On the arabinose operon regulatory protein, the binder covers a surface of helices and connecting loops, where a largely aromatic patch lies among exposed backbone groups, histidines and charged side chains. The binder is a helical miniprotein of 64 residues. All structures and outcomes described here are computed predictions, not experimental measurements.

Target sequence: MPNQDKNIKRSKEILTSYFAFLDQHIDDVVQGRVPEFMELNQIARELAVSHQHLSDTIQQETGHHPCHFYDEKIIDQAKKLLKETEVPIAQVAMQLTYDPSNFSKFFKKWTGQTPGNFRKSISDQ

Starting binder sequence: MKSAREVFREGLEALNLTKDEAKAYPTVSSLQYEIYQEYGSQINVSEEEAYKIFKEVYDEYFAN

Computed backbone of the complex, before any changes:
């Protein structure tokens, strides 16, 4: 028997829990409390839902795959560190578990510019 | 129809990433997602099974 009202309420709980988990988890990585970013199946386990259910729920609620938000939030954290601190770019990379060259590729891929140019562009504005 | 394994391997080949370039993705799931955006209609297994298959392909493709 379909249970649409219960599913909608549960779906919004899963969405909220997922975003809250991502925010906490990314901070845990940046602060060195955990050594690496979890994979989606590990995150689903932490939220006590199946990987399939997590993906279906986020897609249904937002139109996007869970990784859309995960990668976006990691990039947002990188931008925050570059904008709000004077920590060397190599240090920002290491806090996000990257070698510096890989971080530059990651950052440029998602933002269109290098971490150095991003930081400079914020200073010049 | 191509298997999920074949789709994922072909997706990695199309991206033409070195091992170091693959590390620009924050997780294995993130790289899988990029392939899924282009080829996801060809992948007809559960998300859980798809991840298991992709992780195997990823490990084989980027073996040292």
């Amino acid at each position: 028997m379909p249970n649409q009202d219960k599913n909608i309420k549960r779906s919004k709980e899963i969405l909220t829990s997922y975003f809250a988990f991502l925010d906490q988890h990314i901070d845990d990585v940046v602060q060195g409390r955990v050594p690496e970013f979890m994979e989606l199946n590990q995150i689903a386990r932490e939220l006590a839902v199946s990987h399939q259910h997590l993906s279906d729920t986020i897609q249904q609620e937002t139109g996007h795959h869970p990784c859309h938000f995960y990668d976006e939030k990691i990039i947002d954290q990188a931008k925050k560190l570059l904008k709000e601190t004077e920590v060397p770019i190599a240090q920002v990379a290491m806090q996000l578990t990257y070698d510096p060259s890989n971080f530059s590729k990651f950052f440029k891929k998602w933002t269109g510019q290098t971490p150095g140019n991003f930081r400079k562009s914020i200073s010049d504005q | 129809m191509k298997s999920a394994r074949e789709v994922f391997r072909e997706g990695l080949e199309a991206l033409n990433l070195t091992k170091d370039e693959a590390k620009a993705y924050p997780t294995v799931s993130s790289l899988q997602y990029e392939i899924y955006q282009e080829y996801g209609s060809q992948i007809n297994v559960s998300e859980e099974e798809a991840y298991k298959i992709f992780k195997e392909v990823y490990d084989e493709y980027f073996a040292n």

At the start, binder P26, in the loop between helices 2 and 3, rests against target D71, I74 and F106. Helix 3 makes hydrogen bonds to target E39, L40 and D71 and a salt bridge to target K109, while helix 4 lies against target N41, H51 and Q52. Each round modifies the reference, meaning the best design so far, and is compared with it. Changes always refer to binder residues.

## Round 1: V7I/S29D/K55R

In our computational screen, V7I/S29D/K55R is predicted to weaken binding. V7 and K55 have no lasting contact with the target, whereas S29 in helix 3 hydrogen-bonds to target E39 and the backbone of L40. The variant cannot be placed reliably. Repulsion between the new aspartate and target E39 is a plausible cause, although S29D is not tested alone. The starting design remains the reference.

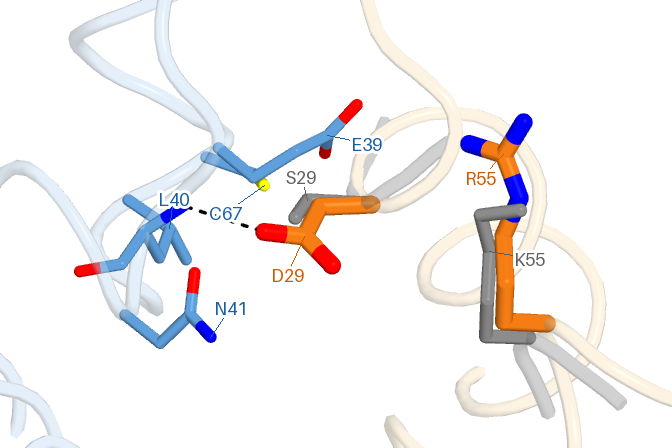
S29D and K55R are shown with target E39, L40, N41 and C67, with old side chains in gray, new ones in orange and target residues in blue. Throughout, dashed lines are the polar contacts of just the one model drawn; the text counts only contacts that most of the models share.

## Round 2: A24I

Owing to A24I, the complex is predicted to strengthen. The alanine, in helix 2, offers only a backbone hydrogen bond to target Y98. Isoleucine keeps that bond and also reaches target N102, K105 and F106, probably burying nonpolar surface that a methyl group leaves uncovered. Binder E47 and E48 gain contacts with target H65 and Q52, respectively. A24I enters the reference.

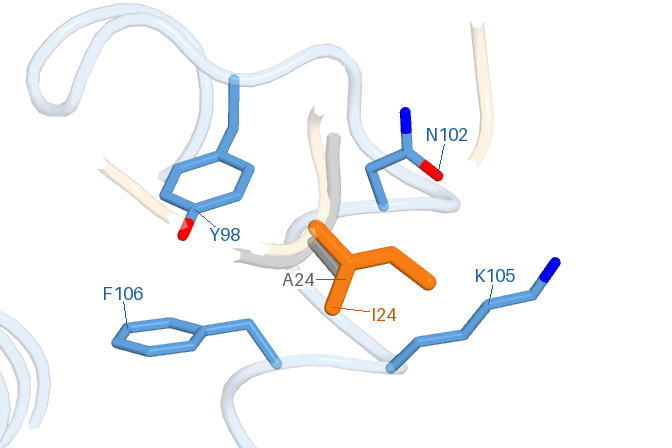
A24I is shown with target Y98, N102, K105 and F106.

## Round 3: I24L/P26R

Think of I24L/P26R as a large downgrade to predicted binding. In the reference, I24 lies against target N102, K105 and F106, and P26 nestles among target F37, D71, I74 and F106. No dependable bound arrangement emerges for the variant. A long, charged arginine seems ill suited to this mostly hydrophobic site, and the effect of leucine cannot be separated out. Neither change is kept.

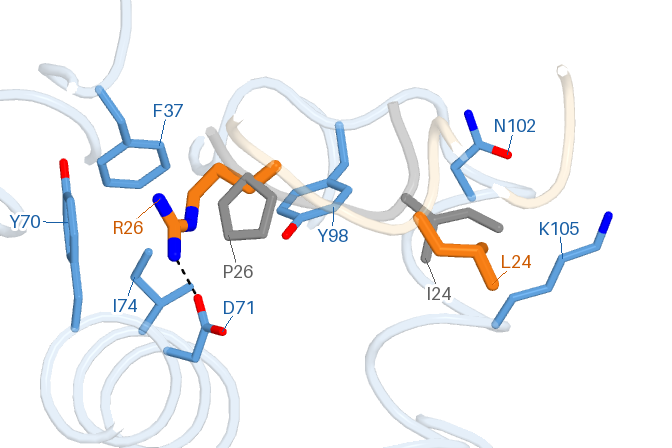
I24L and P26R are shown with target residues including F37, D71, I74, Y98 and N102.

## Round 4: N64Q

In our screen, N64Q is predicted to leave binding essentially unchanged. Neither asparagine nor the longer glutamine makes persistent contact with the target from the binder's C-terminus, which fits the neutral result. The reference retains N64.

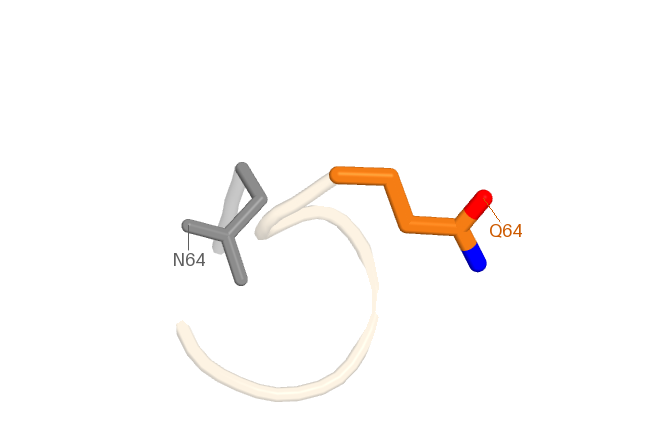
N64Q is shown with no target residue near enough to be drawn.

## Round 5: Y33H

With Y33H, the complex is expected to stay about as stable as before. Y33 in helix 3 lies against target H65, C67 and H68, and the smaller histidine ring still reaches H65 and C67. Binder E47 shifts its packing from target H65 to H51 and Q52, while binder E48 loses its backbone hydrogen bond to Q52. The full tyrosine ring appears dispensable, but the change is not adopted.

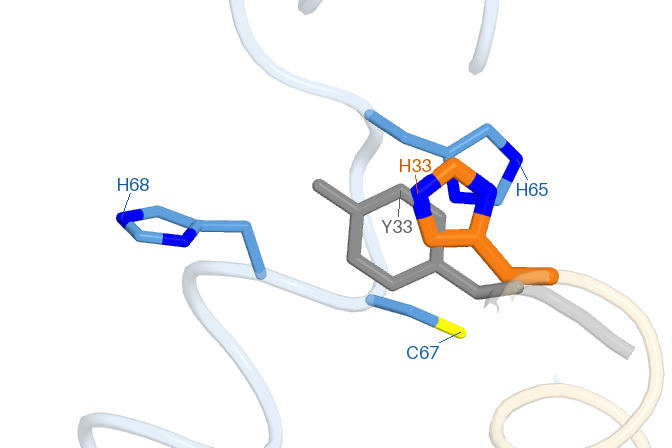
Y33H is shown with target H65, C67 and H68.

## Round 6: P26M/T27R/Y51R

Think of P26M/T27R/Y51R as a severe downgrade to modelled binding. It replaces the proline in the hydrophobic patch, the neighboring threonine that meets target F37, E39 and Y70, and the helix 4 tyrosine that meets target N41 and H51. The variant has no trustworthy placement. Longer side chains may crowd the loop, but no single change can be blamed, and all are discarded.

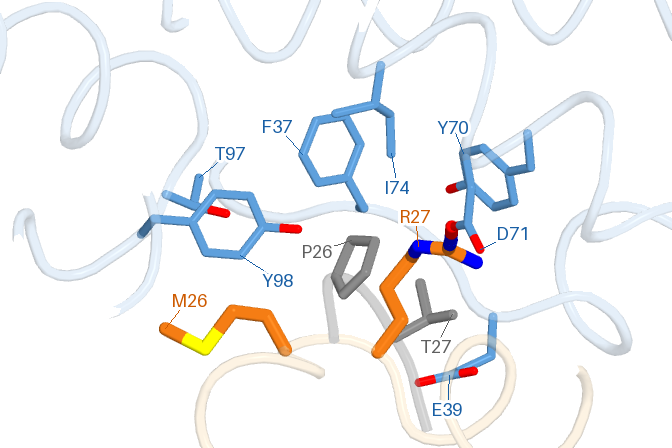
P26M and T27R are shown with target residues including F37, E39, Y70, D71 and I74.

## Round 7: P26F

In our computational screen, P26F is predicted to weaken binding greatly. Proline's fit against target F37, D71, I74 and F106 gives way to a complex with no well-defined geometry. Since this change stands alone, hydrophobicity is evidently not enough here. Phenylalanine may be too large, or the loop may need proline's restricted backbone to hold its shape. P26 stays.

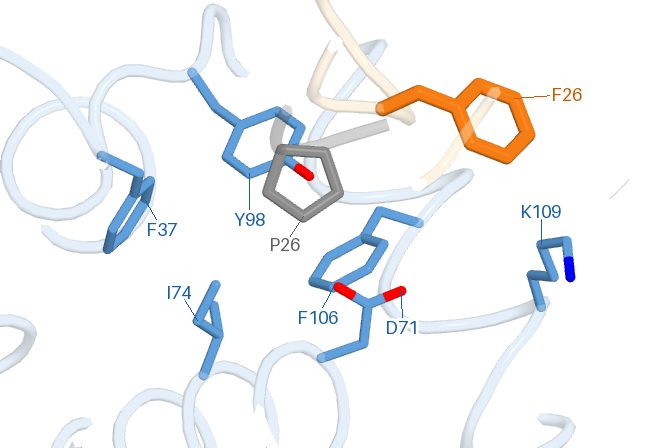
The P26F variant is laid onto the reference pose, beside target F37, D71, I74, Y98, F106 and K109.

## Round 8: D20S/P26F

Owing to D20S/P26F, the modelled complex weakens sharply. D20 in helix 2 makes a backbone hydrogen bond to target N102 but sits near the like charge of target D99. Serine could relieve that repulsion, yet the variant again lacks a reliable placement. P26F alone is already very damaging, so little can be learned about D20S. Both are dropped.

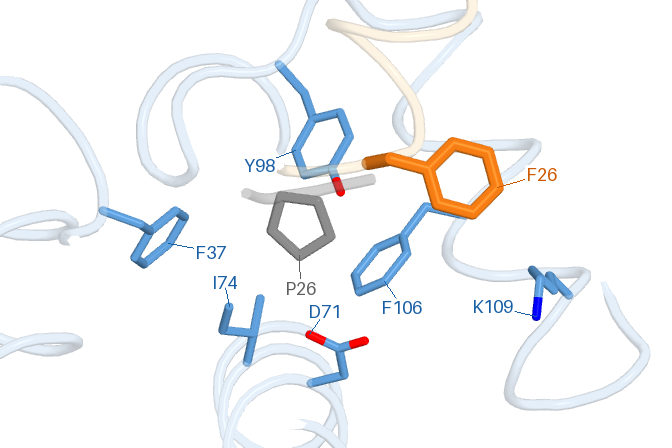
P26F is shown with this variant superimposed on the reference pose, near target residues including F37, D71, I74 and F106.

## Round 9: V28M/S29F/E34D

Think of V28M/S29F/E34D, all in helix 3, as a downgrade to predicted binding. The backbone hydrogen bonds to target E39 survive, and D34 preserves the salt bridge to target K109. M28, however, loses valine's packing against E39. F29 spreads over target E39, L40, N41, H51 and C67 but gives up serine's side-chain hydrogen bonds. Broader contact may be a poor exchange for a well-placed hydroxyl, though the changes are not separated. The reference stands.

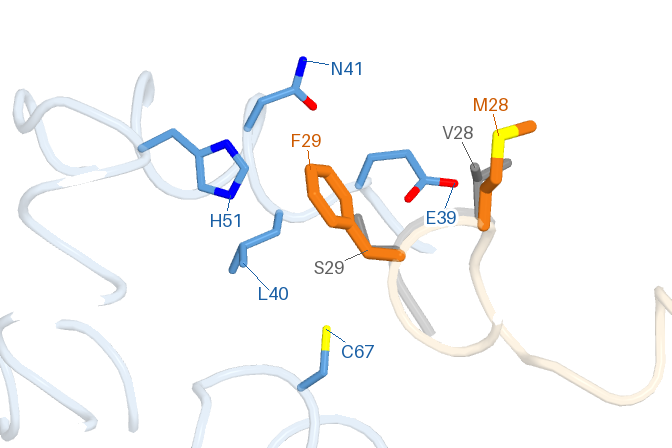
V28M and S29F are shown with target E39, L40, N41, H51 and C67.

## Round 10: K23Y/I24E

In our screen, K23Y/I24E is predicted to weaken binding substantially. K23 only grazes target Y98 and N102, whereas I24 sits against target N102, K105 and F106. The variant's position is too uncertain to assign contacts. Burying a carboxylate beside F106 is a likely cost, even with K105 nearby, but the tyrosine may also contribute. Neither is retained.

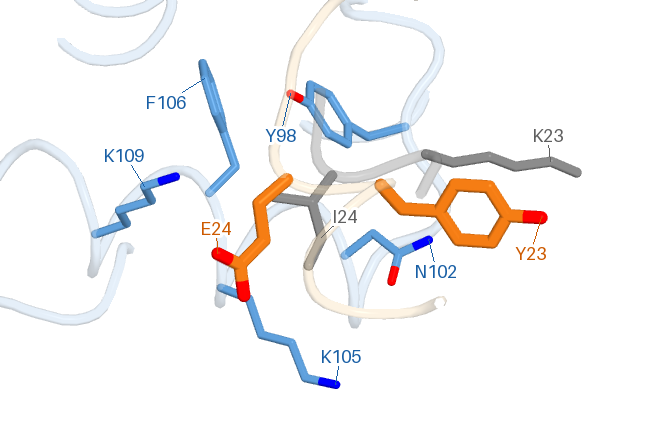
K23Y and I24E are shown with target Y98, N102, K105, F106 and K109.

## Round 11: Y33S

With Y33S, the complex is predicted to hold much as before. Serine still touches target H65 but no longer reaches C67 or H68, and binder E47 loses its packing against H65. Together with Y33H, this suggests that the ring's contacts add little net stability. The reference keeps Y33.

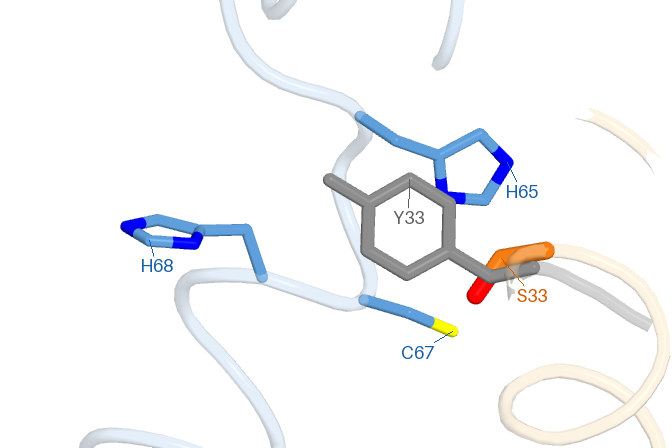
Y33S is shown with target H65, C67 and H68.

## Round 12: P26R

Think of P26R as a major downgrade to computed binding. With arginine replacing the proline that meets target F37, D71, I74 and F106, no credible binding geometry remains. This change is sufficient to explain round 3. Charged and aromatic replacements fare alike, which points to proline's compactness or rigidity as the important property. P26R is rejected.

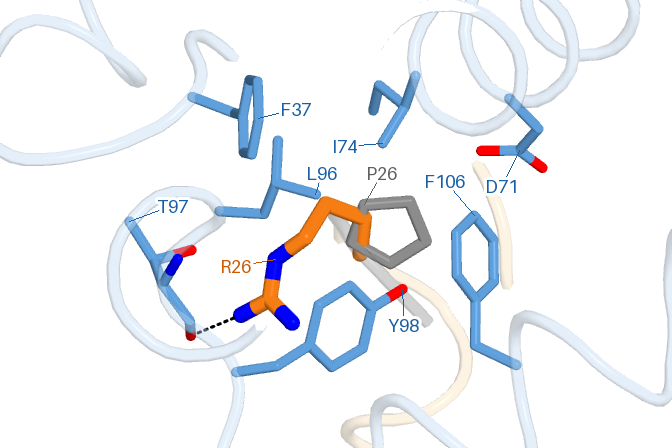
P26R is shown with target residues including F37, D71, I74, Y98 and F106.

## Round 13: S30M/S46Q/Y51T

In our computational screen, S30M/S46Q/Y51T is predicted to weaken binding greatly. In helix 3, methionine trades serine's hydrogen bond to target D71 for packing against Y70 and D71. Binder position 46 still only brushes target Q52, and T51 keeps contact with target H51 but loses N41. Binder P26 gains contact with target Y98, while S29 stops packing against target L40. The lost hydrogen bond and the missing aromatic ring are both plausible causes. None of the changes is kept.

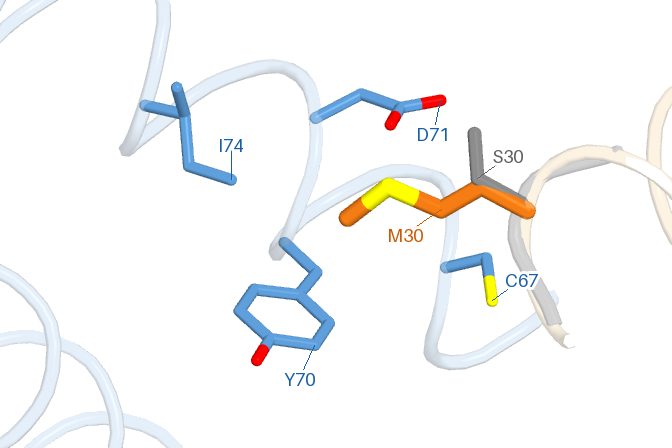
S30M is shown with target C67, Y70, D71 and I74.

## Round 14: Y25F/S46D

Owing to Y25F/S46D, the complex is expected to strengthen. Both positions lie in loops. F25 rests against target K109 as tyrosine does, while D46 turns a glancing contact with target Q52 into firmer packing. Binder E47 shifts its packing from target H65 to H51 and Q52, binder E48 loses its backbone bond to Q52, and binder Y51 loses contact with target H51. The gain may reflect a better seating of helix 4, but neither change is isolated. Both join A24I in the reference.

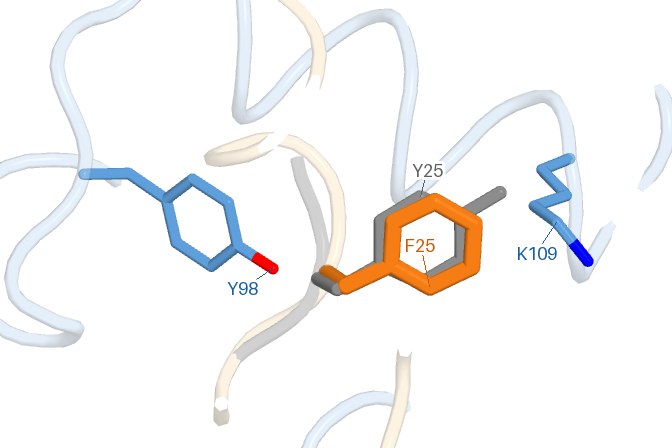
Y25F is shown with target Y98 and K109.

## Round 15: T27F/Y51R

Think of T27F/Y51R as a steep downgrade to predicted binding. In the reference, T27 lies against target E39 and Y70, and Y51 against target E39 and N41. The variant cannot be positioned with confidence. A phenyl ring may overfill the threonine's space, although the accompanying arginine could carry much of the cost. The reference is unchanged.

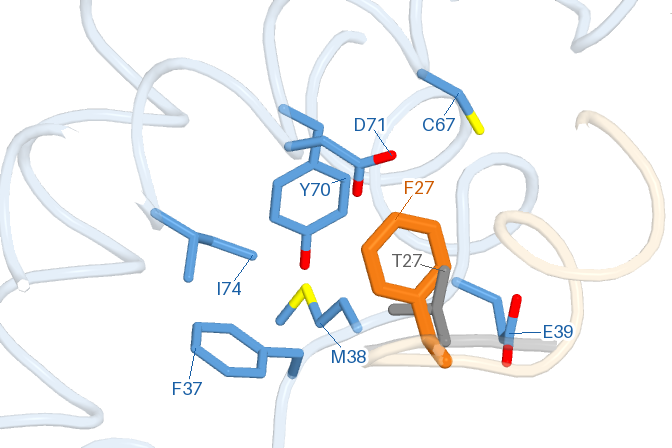
T27F is shown with target residues including F37, M38, E39 and Y70.

## Round 16: E48F/Y51R

In our screen, E48F/Y51R is predicted to weaken binding severely. In helix 4, E48 only skims target H51, and F48 finds no stable partner. R51 forms a salt bridge with target E39 and touches target H51, but loses tyrosine's contact with N41. An ion pair on a flexible side chain may not repay the loss of a flat ring, and F48 may carry its own penalty. Both changes are set aside.

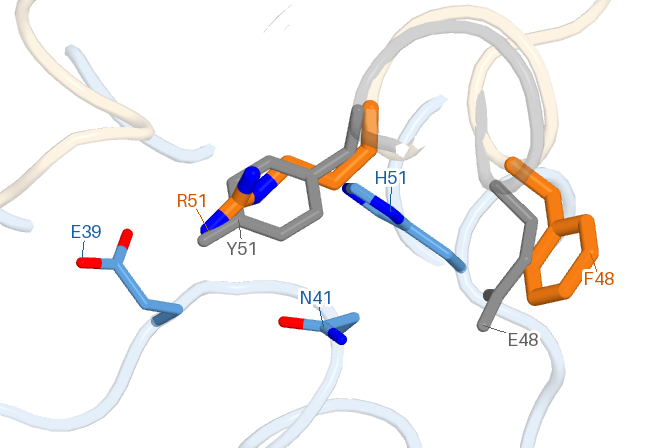
E48F and Y51R are shown with target E39, N41 and H51.

## Round 17: Y36E/E38K/Y51F

Owing to Y36E/E38K/Y51F, the modelled complex strengthens. Binder positions 36 and 38, in helix 3, have no sustained target contact before or after. F51 preserves the packing against target E39 and N41, so the tyrosine hydroxyl appears unnecessary, and binder E48 now settles against target H51. These small differences do not clearly explain the gain or assign it to one change. All three enter the reference.

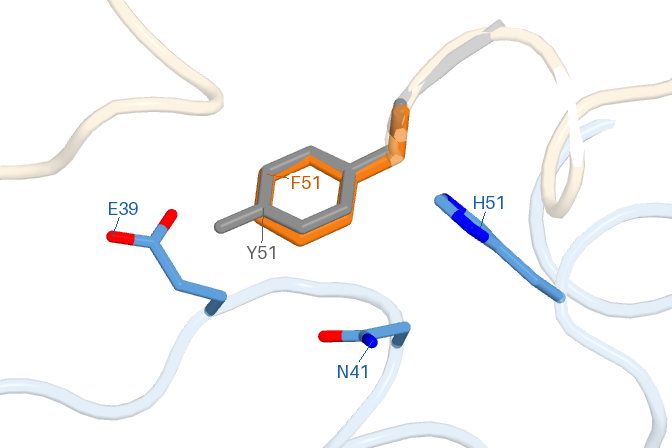
Y51F is shown with target E39, N41 and H51.

## Round 18: S30K

Think of S30K as a large downgrade to predicted binding. Lysine replaces serine's hydrogen bond to target D71 with a salt bridge and lies along C67 and D71. However, binder F25 loses contact with target K109, and binder P26 with D71. The long side chain probably displaces the neighboring loop despite its complementary charge. A need for a small residue would also fit the result with S30M in round 13. S30 stays.

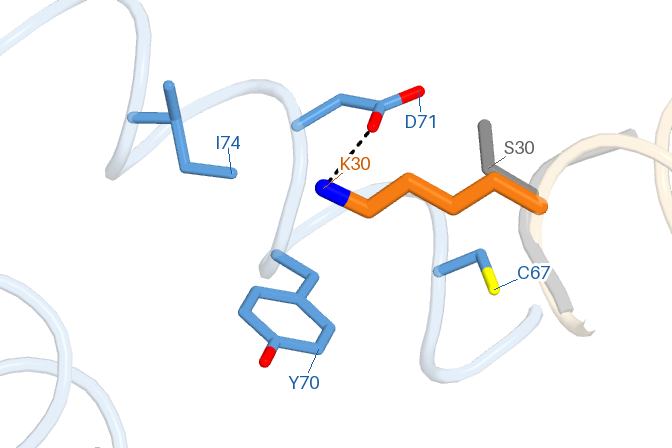
S30K is shown with target C67, Y70, D71 and I74.

## Round 19: K23I/V28H

In our computational screen, K23I/V28H is predicted to weaken binding. H28 keeps valine's contacts with target E39 and adds a hydrogen bond to it. I23 presses more closely on target N102 than lysine does, but binder D20 and I24 both lose their contacts with that residue. Binder E48 exchanges packing on target H51 for a hydrogen bond to target N41. The new contacts may displace more useful ones, though either change could be responsible. Neither is adopted.

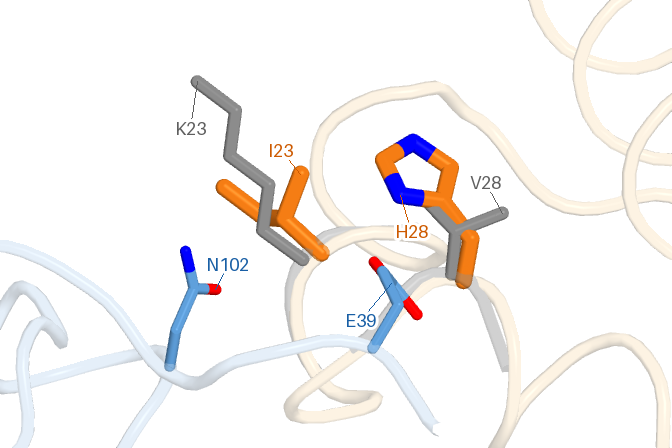
K23I and V28H are shown with target N102 and E39.

## The resulting design and the target's preferences

The best design is the reference from round 17, carrying A24I/Y25F/Y36E/E38K/S46D/Y51F. It is predicted to bind far better than the starting design, and its interface is modelled with confidence.

Final binder sequence: MKSAREVFREGLEALNLTKDEAKIFPTVSSLQYEIEQKYGSQINVDEEEAFKIFKEVYDEYFAN

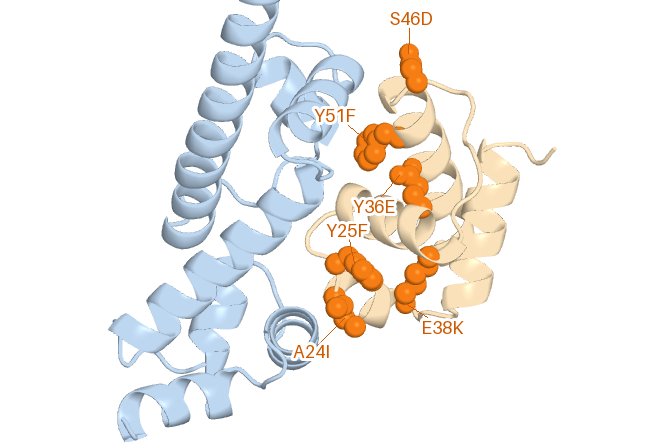
The whole final complex is shown with the target in pale blue, the binder in pale orange and side chains that differ from the start as orange spheres.

The predictions favor an interface built on binder residues 24 to 30. The hydrophobic patch around target I74 and F106 is best served by proline at 26 and isoleucine at 24, the latter being the only improvement traced to a single change. Small hydrogen-bonding side chains are preferred at 29 and 30, where serines engage target E39, L40 and D71. The compact T27 and V28 also seem worth keeping, although positions 27 to 29 are varied only alongside other changes.

Around this core, the predictions favor an aromatic ring at binder position 51, against target E39 and N41, and support F25 and D46 as a pair, while position 33 tolerates smaller residues. They argue against bulky replacements at 26 to 30 and, less directly, against acidic residues at 24 or 29 and arginine at 51. A new salt bridge to this target is not favored when it costs existing packing.